The target was a CheW-like domain-containing protein from Pseudomonadota: MAVNTQSIKCVILTLRKENVIVPNALVAEVISVKEVVETEDAPRWLLGNMSWRGEEVPLLSFEAAGGQDFPKVNLNTQAVVLYAVAKDGGVSKNPYMGLVMSGVPHVSFFSRDQIKSDIESLENTEEHPMVLQKVRINGASVSILDVDAMVAMVSGLAA

The starting design was a 78-residue minibinder: PLRYRILRFRYEDGRGVVEFEDPEGRIQRIDFELETDSQEEAEEVAHRLIRRRLIAEYPDDLYRGYLELVEIVRRERR

Here is the predicted structure of the unmutated complex.
């Protein structure tokens, strides 16, 4: 009923070839990546683990998860640290996950009326494992991050 | 959404206590033990314990914004 007057605070994450969004509430911090400790036989999407505030945080690559090569992480590489919280309140043993970015993220507010389905995404058979759905916001195509899928991915690492 | 403010921190003889104000304005306390002489290390542990507790206590608050976004998307597809 009052949905039209409410907005959702989101963070737009700047990636190499596209932007993705995630609700601001799931963002713990935007940081510069310092040291990444790689793991043998890691899946493509896992760049390694980084230390953040005394936590060991798995660092993910959106591009690598989608089958693209990701450039080597350097001292200017930034990442967003996300809370790894799934549907039904499930929290992985590692309550954080990081996602590398290619540019500066920014905060935006979106109302329901600004978010439209992207008909092209309905016809595209190529799916990205970290994308819930592509939408249009003010005419621009943007992908909604699939947080539940990402939590499932990082939870599999704790085996 | 999981902001907190430390009100009191004490660490001596391997034992620590931190009191903090949680996101709803309630005062909470965590007691812990460490094998370090470093006050700085003990304070970092206190911060880590607080963050993990709040994640466990408020998972729905973290997920709520995401749920709202997902519901908008689902309604547009129908």
């Amino acid at each position: 009923m009052a949905v039209n007057t409410q907005s959702i605070k989101c963070v737009i994450l700047t990636l190499r070839k596209e932007n993705v969004i995630v609700p601001n509430a799931l963002v713990a911090e935007v940081i510069s990546v310092k040291e990444v400790v790689e793991t043998e036989d890691a899946p493509r999407w896992l760049l390694g683990n980084m230390s953040w505030r005394g936590e060991e945080v798995p660092l993910l690559s959106f591009e690598a998860a989608g089958g693209q090569d990701f450039p080597k992480v350097n001292l200017n590489t930034q990442a967003v640290v996300l809370y790894a919280v799934a549907k039904d309140g499930g929290v992985s043993k590692n309550p954080y996950m990081g996602l590398v970015m290619s540019g500066v993220p920014h905060v935006s507010f979106f109302s329901r009326d600004q978010i439209k389905s992207d008909i092209e995404s309905l016809e595209n058979t190529e799916e990205h494992p970290m994308v819930l759905q592509k939408v249009r916001i003010n005419g621009a195509s943007v992908s909604i991050l699939d947080v539940d899928a990402m939590v499932a991915m990082v939870s599999g690492l704790a085996a | 959404p999981l902001r907190y403010r430390i009100l009191r921190f004490r660490y001596e003889d391997g034992r620590g206590v931190v009191e903090f104000e949680d996101p709803e304005g309630r005062i909470q306390r965590i007691d812990f033990e460490l094998e370090t002489d470093s006050q700085e290390e003990a304070e970092e542990v206190a911060h880590r314990l607080i963050r993990r507790r709040l994640i466990a206590e408020y998972p729905d608050d973290l997920y709520r914004g995401y749920l709202e976004l997902v519901e908008i998307v689902r309604r547009e597809r129908r």

The site combined a hydrophobic patch around target Ile8, Ile21, Pro23 and Leu26 with a second around Tyr83, Val85, Pro95 and Tyr96. Charged target residues bordered them, including Arg53, Glu55, Lys87, Arg112 and Asp148. The binder's first helix lay against the Arg53 and Pro95 end, while its second ran from Val85 across Pro23 to Ile115 and Gln133.

All structures and outcomes here came from computer models, and none from experiment. In each round a script made changes to the best design so far, called the template, and the variant was compared with it. Changes always refer to binder residues.

Round 1 tried Pro1Ala/Ile55Val/Ile72Ala, and the variant was predicted to bind far worse. Binder Ile55 had rested on target Tyr83, Val91, Pro95 and Tyr96, and Ile72 on Arg112 and Ile115, while Pro1 only grazed Ala25. Shortening both isoleucines may have loosened the packing of both helices. The model could not place the variant reliably, so its new contacts were unknown, and the starting design remained the template.

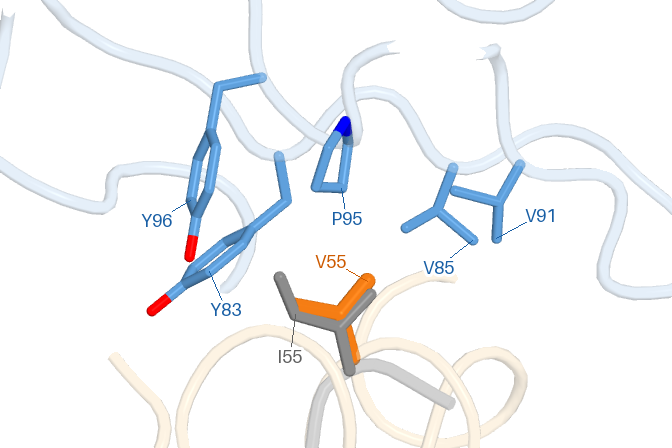
Ile55Val beside target Tyr83, Val91, Pro95 and Tyr96, with the old side chain gray, the new one orange and target residues blue. These views use one predicted model apiece and draw its polar contacts as dashes; the text follows the consensus of the predictions, so the two can differ.

In round 2, the computed outcome of Tyr66Arg/Glu76His was a large loss of binding. Binder Tyr66 had lain against target Pro23, Leu26 and Val147, hydrogen bonding to the backbone of Leu145 and Val147. A flexible, charged arginine is probably a poor substitute for a ring on such a nonpolar surface. Binder Glu76 had made a backbone hydrogen bond with target Ser117. No dependable complex emerged to separate the effects.

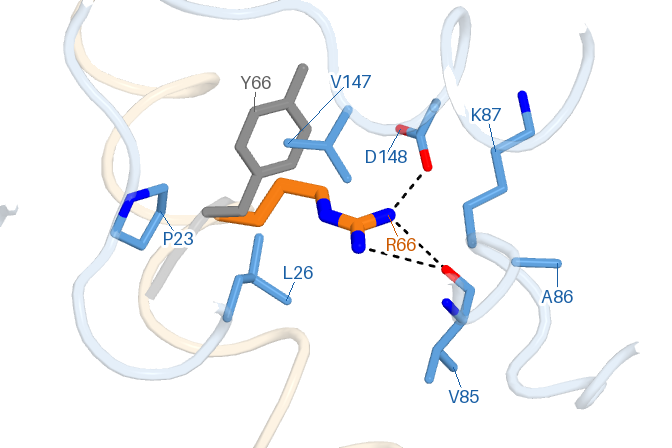
Tyr66Arg near target Pro23, Leu26, Val147 and Asp148.

The round 3 binder, with Arg51Glu/Tyr63Asp/Arg75Ile, was expected to underperform the template badly. Binder Tyr63 had covered target Val85, Ala86 and Lys87 and hydrogen bonded to Asp148. Aspartate would cover less and bring a negative charge toward Asp148. Binder Arg51 and Arg75 had sat near target Arg53 and Arg112, respectively, but removing those like-charge pairings did not save the variant, whose position was uncertain.

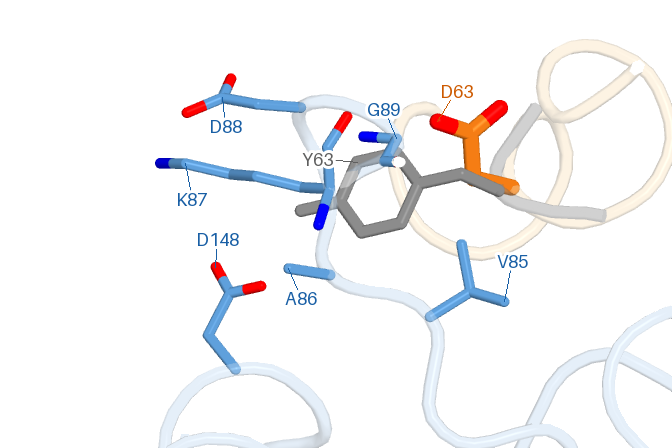
Tyr63Asp with target Val85, Ala86, Lys87 and Asp148.

By the model's reckoning, round 4's Arg51Trp/Leu69Met/Arg75Trp variant was a much weaker binder, with no trustworthy placement. Binder Leu69 had nestled among target Ile8, Cys10, Ile21 and Pro23. Methionine is also hydrophobic, but longer and more flexible. The bulky tryptophans could equally have been responsible, and the one at 51 gave up arginine's hydrogen bond to the backbone of target Arg53.

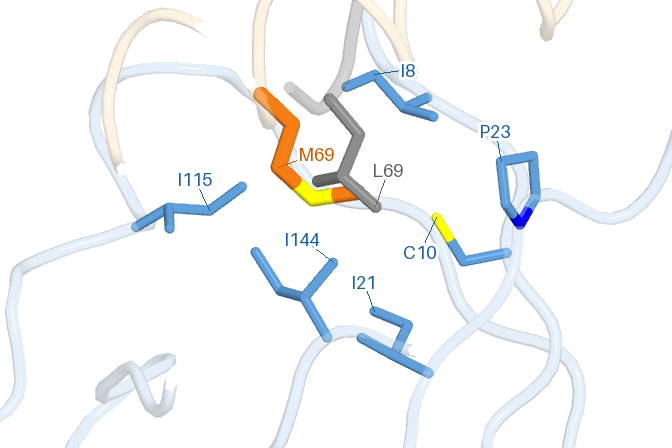
Leu69Met among target Ile8, Cys10, Ile21 and Pro23.

Round 5 brought Arg48Glu/Leu69Ile/Arg75Asn, a steep predicted regression. Binder Arg48 had hydrogen bonded to the backbone of target Gly54 and leaned on Glu55, where a glutamate would probably be repelled. Isoleucine at 69 branches closer to the backbone than leucine and may have fitted the target's Ile8 and Pro23 patch differently. Without a credible complex, both ideas remained inferences.

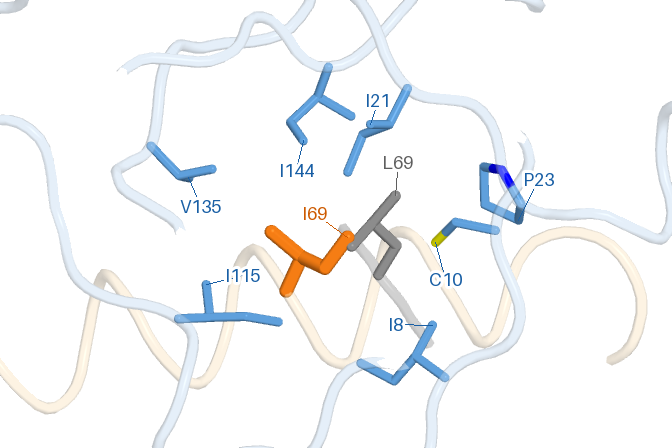
Leu69Ile facing target Ile8, Cys10, Ile21 and Pro23.

The Arg51Tyr/Leu62Pro variant of round 6 probably bound far worse, according to the model, which found no settled position for it. Binder Leu62 had packed against target Tyr83 and Val85. Proline lacks the backbone NH that a helix uses for hydrogen bonding, so it may have distorted the second helix too. Tyrosine also replaced binder Arg51, which had gripped the backbone of target Arg53.

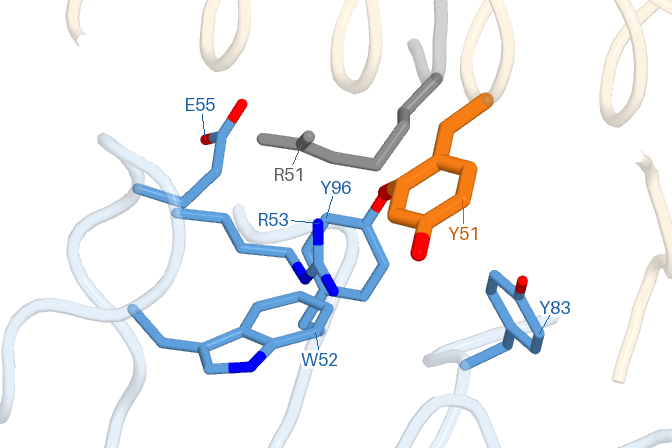
Arg51Tyr near target Trp52, Arg53, Glu55 and Tyr96.

In round 7, the computed outcome of Tyr66Phe/Glu71Arg was a gain in binding. Without the hydroxyl, binder residue 66 lost its hydrogen bonds to the target backbone. The ring stayed on target Pro23 and Val147, left Leu26, and met Leu132 and Asp146. Binder residue 71 had no consistent target contact before or after, though the swap made the binder more positive and could have affected its helix. The contacts did not reveal which change helped. This variant became the template.

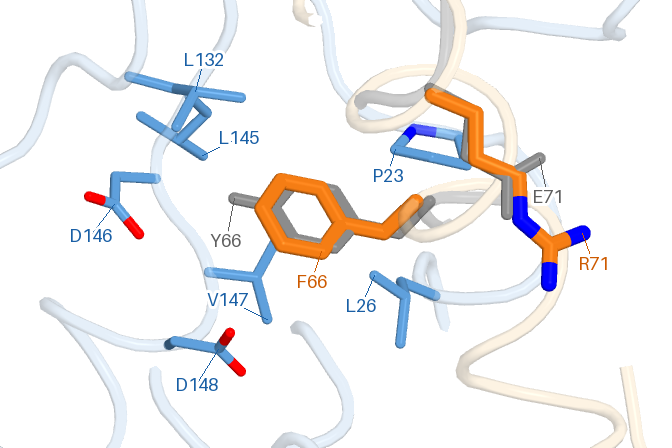
Tyr66Phe and Glu71Arg, with target Pro23, Leu26, Leu132, Asp146 and Val147.

Round 8's binder, with Arg51Lys/Gly65Arg/Glu76Pro, was predicted to fall far short of the new template. Lysine kept the charge at 51 but lacked arginine's broad hydrogen-bonding group for the backbone of target Arg53. Binder Gly65 had just brushed target Ile8 and Pro23, perhaps leaving little room for arginine. Proline could have disrupted the helix where binder Glu76 skimmed target Ile115 and Ser117. The variant could not be placed with confidence.

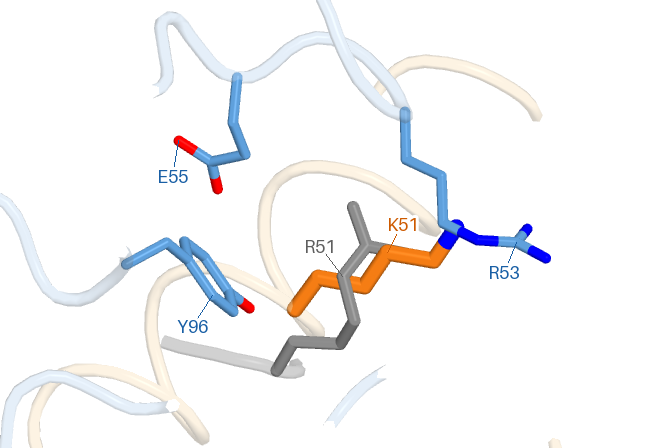
Arg51Lys laid onto the template's pose, near target Arg53, Glu55 and Tyr96.

By the model's reckoning, the Glu44Arg/Ile72Leu variant of round 9 was far weaker, and its binding mode was unresolved. Binder Glu44 had made no lasting target contact, and leucine looked a mild replacement for Ile72 against target Arg112 and Ile115. Side-chain shape or the charge reversal may have mattered, but the contacts did not explain so large a drop.

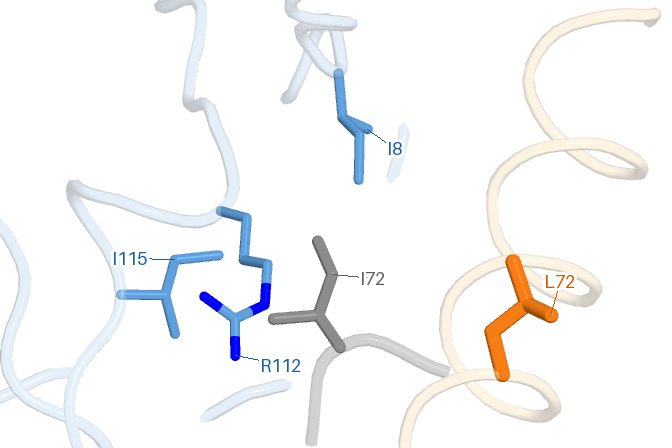
Ile72Leu laid onto the template's pose, beside target Ile8, Arg112 and Ile115.

Round 10 introduced Arg51Lys/Pro59Glu/Leu62Gln, a major computed step backward. Binder Pro59 had rested on target Gly89 at the start of the second helix, and Leu62 on Tyr83 and Val85. Polar replacements would plausibly suit those nonpolar contacts less well. Lysine at 51 again came with other changes, so its share was unknown, and no reliable complex formed in the model.

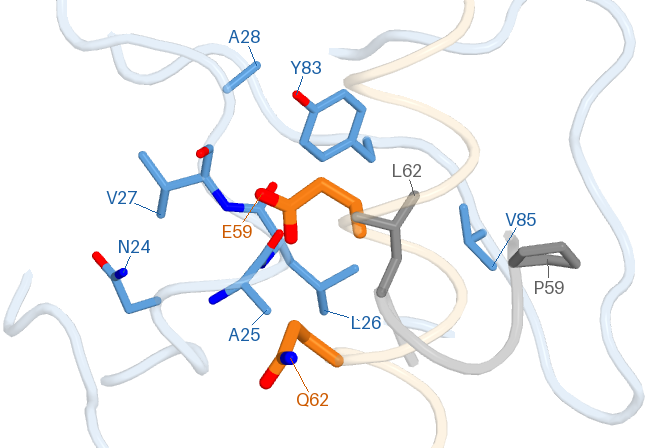
Pro59Glu and Leu62Gln laid onto the template's pose, with target Leu26, Tyr83 and Val85.

Round 11's Pro1Ala/Glu44Met/Arg75Glu variant was expected to bind much worse. Binder Pro1 had only light contact with target Asn24, Val27 and Tyr83, and Glu44 had none that persisted. Binder Arg75 had packed against target Arg112, so glutamate might have turned repulsion into attraction. Yet the model produced no convincing arrangement, and the old contacts offered little explanation.

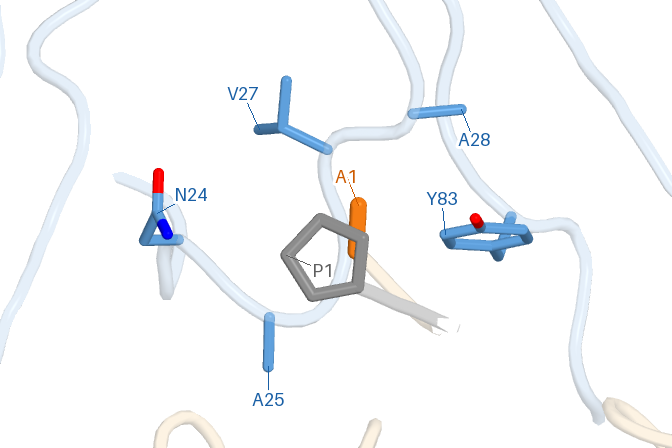
Pro1Ala near target Asn24, Ala25, Val27 and Tyr83.

In round 12, the predicted outcome of Phe66Tyr/Ile72Ala was a loss of binding. Binder Tyr66 recovered its original packing and its hydrogen bonds to the backbone of target Leu145 and Val147. Binder Ala72 still touched target Arg112 but no longer reached Ile115, and Leu69 lost Ile8. New contacts from binder Arg48, Val70 and Glu76 to target Gly54, Leu132 and Lys116, respectively, did not compensate. Thinner hydrophobic packing around 69 and 72 was a plausible cause, though neither change was tested alone. The round 7 design stayed the template.

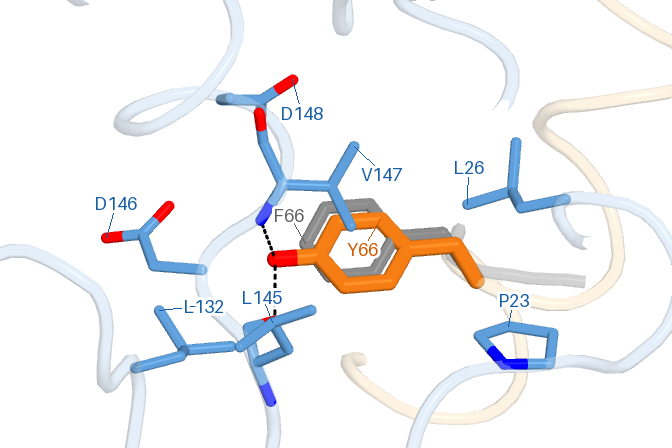
Phe66Tyr with target Pro23, Leu26, Leu145 and Val147.

The round 13 binder, with Arg52Met/Val73Ala/Glu76Ala, underperformed the template by a wide margin in the model. Binder Arg52 had formed a salt bridge with target Glu55 while lying along Pro95. Methionine could imitate that packing but not the charge. Alanine would also offer less to target Gln133 than binder Val73 had, whereas Glu76 had little contact to lose. The variant's placement was too uncertain to check this.

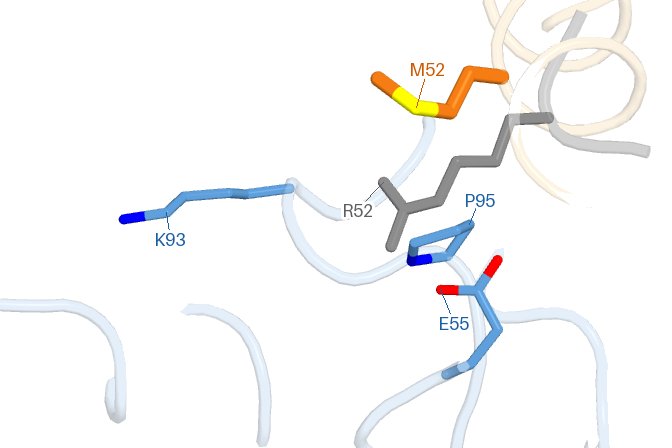
Arg52Met laid onto the template's pose, beside target Glu55, Lys93 and Pro95.

By the model's reckoning, round 14's Arg51Asp/Leu62Trp/Val73Ser variant was a much poorer binder, with no clear docking position. Aspartate at 51 might have attracted target Arg53, but could not donate arginine's hydrogen bond to its backbone. Tryptophan may have been too large for binder Leu62's place against target Tyr83 and Val85, and serine at 73 offered less packing surface to Gln133.

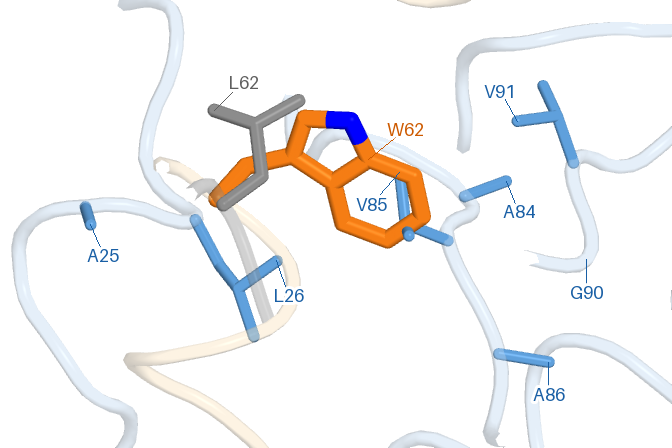
Leu62Trp laid onto the template's pose, near target Ala25, Leu26, Val85 and Val91.

Round 15 made Glu44Ser/Arg48Tyr/Leu69Tyr, a severe predicted regression. Tyrosine at 69 may have crowded the space against target Ile8 and Pro23. At 48 it removed the positive charge beside target Glu55 and the side chain that had bonded to Gly54's backbone. Binder Glu44 had no stable target partner. The model again could not settle on a complex.

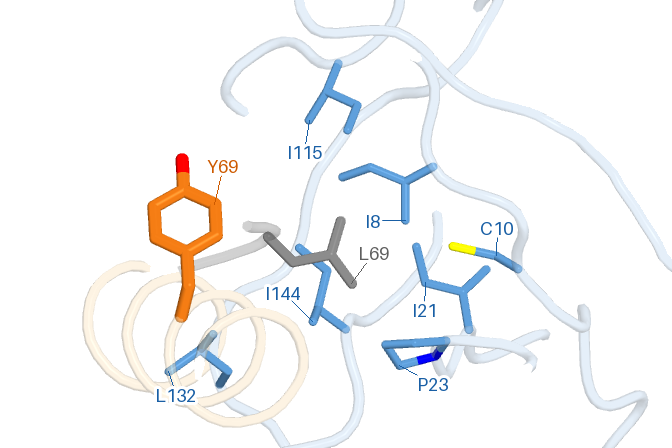
Leu69Tyr laid onto the template's pose, among target Ile8, Cys10, Ile21 and Pro23.

The Tyr58Phe/Tyr63Arg/Phe66Tyr variant of round 16 was predicted to bind better. Binder Arg63 kept tyrosine's packing on target Val85, Ala86 and Lys87, added a hydrogen bond to Val85's backbone, and replaced the hydrogen bond to Asp148 with a salt bridge. Arginine can do all this because a long nonpolar stem carries its charged tip. Binder Tyr66 packed on target Pro23, Leu26, Val147 and Asp148, hydrogen bonding to Asp146 and the backbone of Val147 and Asp148. Binder Pro1 settled against target Ala25, while loop residue 58 had no regular target contact in either form. The richer polar network around target Asp148 was a likely reason, but no single change could claim the gain. This variant became the template.

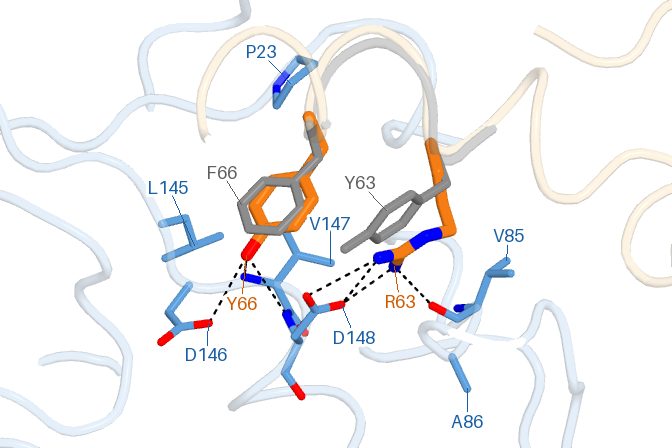
Phe66Tyr and Tyr63Arg with target Pro23, Val85, Asp146, Val147 and Asp148.

In round 17, the computed outcome of Arg52Glu/Ala56Tyr/Leu62Arg was a heavy loss of binding, with no believable complex. In the template, binder Arg52 paired with target Glu55, packed on Pro95 and hydrogen bonded to Lys93's backbone. Glutamate would face Glu55 with the same charge. Arginine at 62 put a charge where leucine had met target Tyr83, and tyrosine added bulk at 56, which had not consistently touched the target.

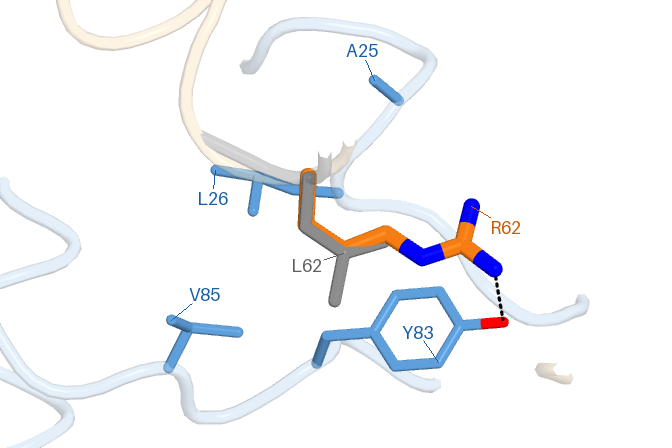
Leu62Arg near target Ala25, Leu26, Tyr83 and Val85.

Round 18's binder, with Arg51Trp/Arg52Leu/Ile55Leu, was predicted to trail far behind the template. It shifted on the target. Binder Trp51 left target Arg53 for Ala25 and Tyr83, hydrogen bonding to Ala25's backbone. Binder Leu52 touched target Tyr83 and Pro95 but lost the bonds to Glu55 and Lys93, and Leu55 traded Pro95 and Tyr96 for Leu26 and Val85. Binder Arg48 moved off target Glu55 toward the like-charged Arg53, while Pro1 and Leu62 lost Ala25 and Tyr83, respectively. The new hydrophobic contacts apparently could not replace the polar ones that had positioned the first helix.

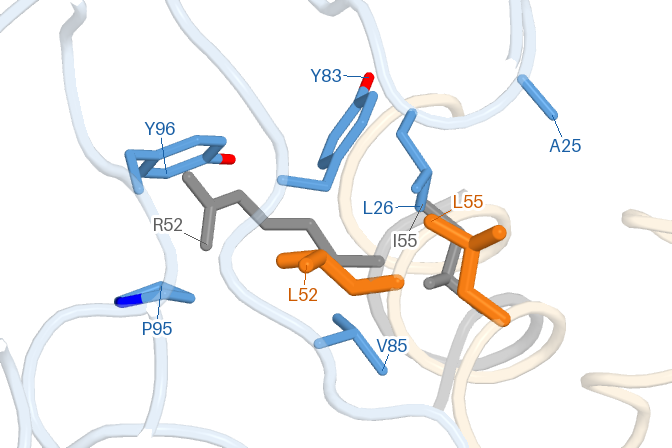
Ile55Leu and Arg52Leu, with the old binder laid onto the new pose, near target Leu26, Tyr83, Val85 and Pro95.

The best design overall came from round 16 and was predicted to bind far better than the start, with a confidently modelled interface. It carried Tyr58Phe/Tyr63Arg/Glu71Arg, with position 66 back at its original tyrosine: PLRYRILRFRYEDGRGVVEFEDPEGRIQRIDFELETDSQEEAEEVAHRLIRRRLIAEFPDDLRRGYLELVRIVRRERR

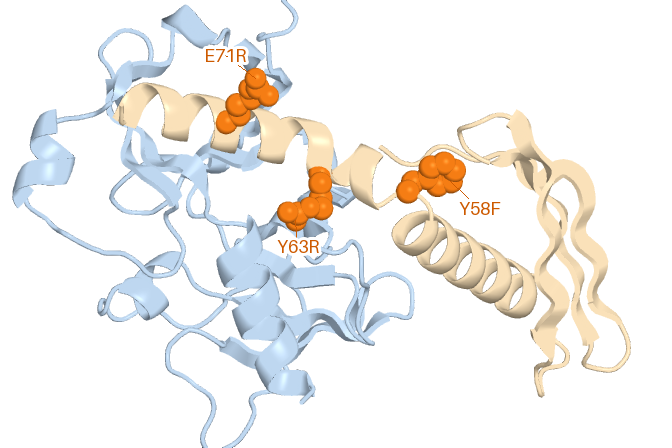
The final complex, with the target pale blue, the binder pale orange and side chains that differ from the start as orange spheres.

For this target, the predictions favored hydrophobic packing held in place by well-positioned polar side chains. On the binder's first helix, that meant arginines at 48, 51 and 52, bonding to the backbone of target Gly54, Arg53 and Lys93, with Arg52 also pairing with Glu55. Binder Ile55 covered target Tyr83, Pro95 and Tyr96. On the second helix, they favored a long, positive side chain at 63 for target Asp148 and an aromatic ring at 66 over Pro23 and Val147. Both phenylalanine and tyrosine served there, with tyrosine adding hydrogen bonds. Medium-sized hydrophobic residues completed the interface: binder Leu62 on target Tyr83, Leu69 on Ile8 and Pro23, Ile72 on Ile115, and Val73 on Gln133.

The predictions argued against acidic residues facing target Glu55 or Asp148, prolines within the second helix, and shrinking, enlarging or charging the hydrophobic contacts. Even conservative swaps appeared among the losses, and no variant that removed the like-charge pairings at binder 51 or 75 came out ahead. Because every round combined changes, these preferences are better supported as a pattern than at any single position.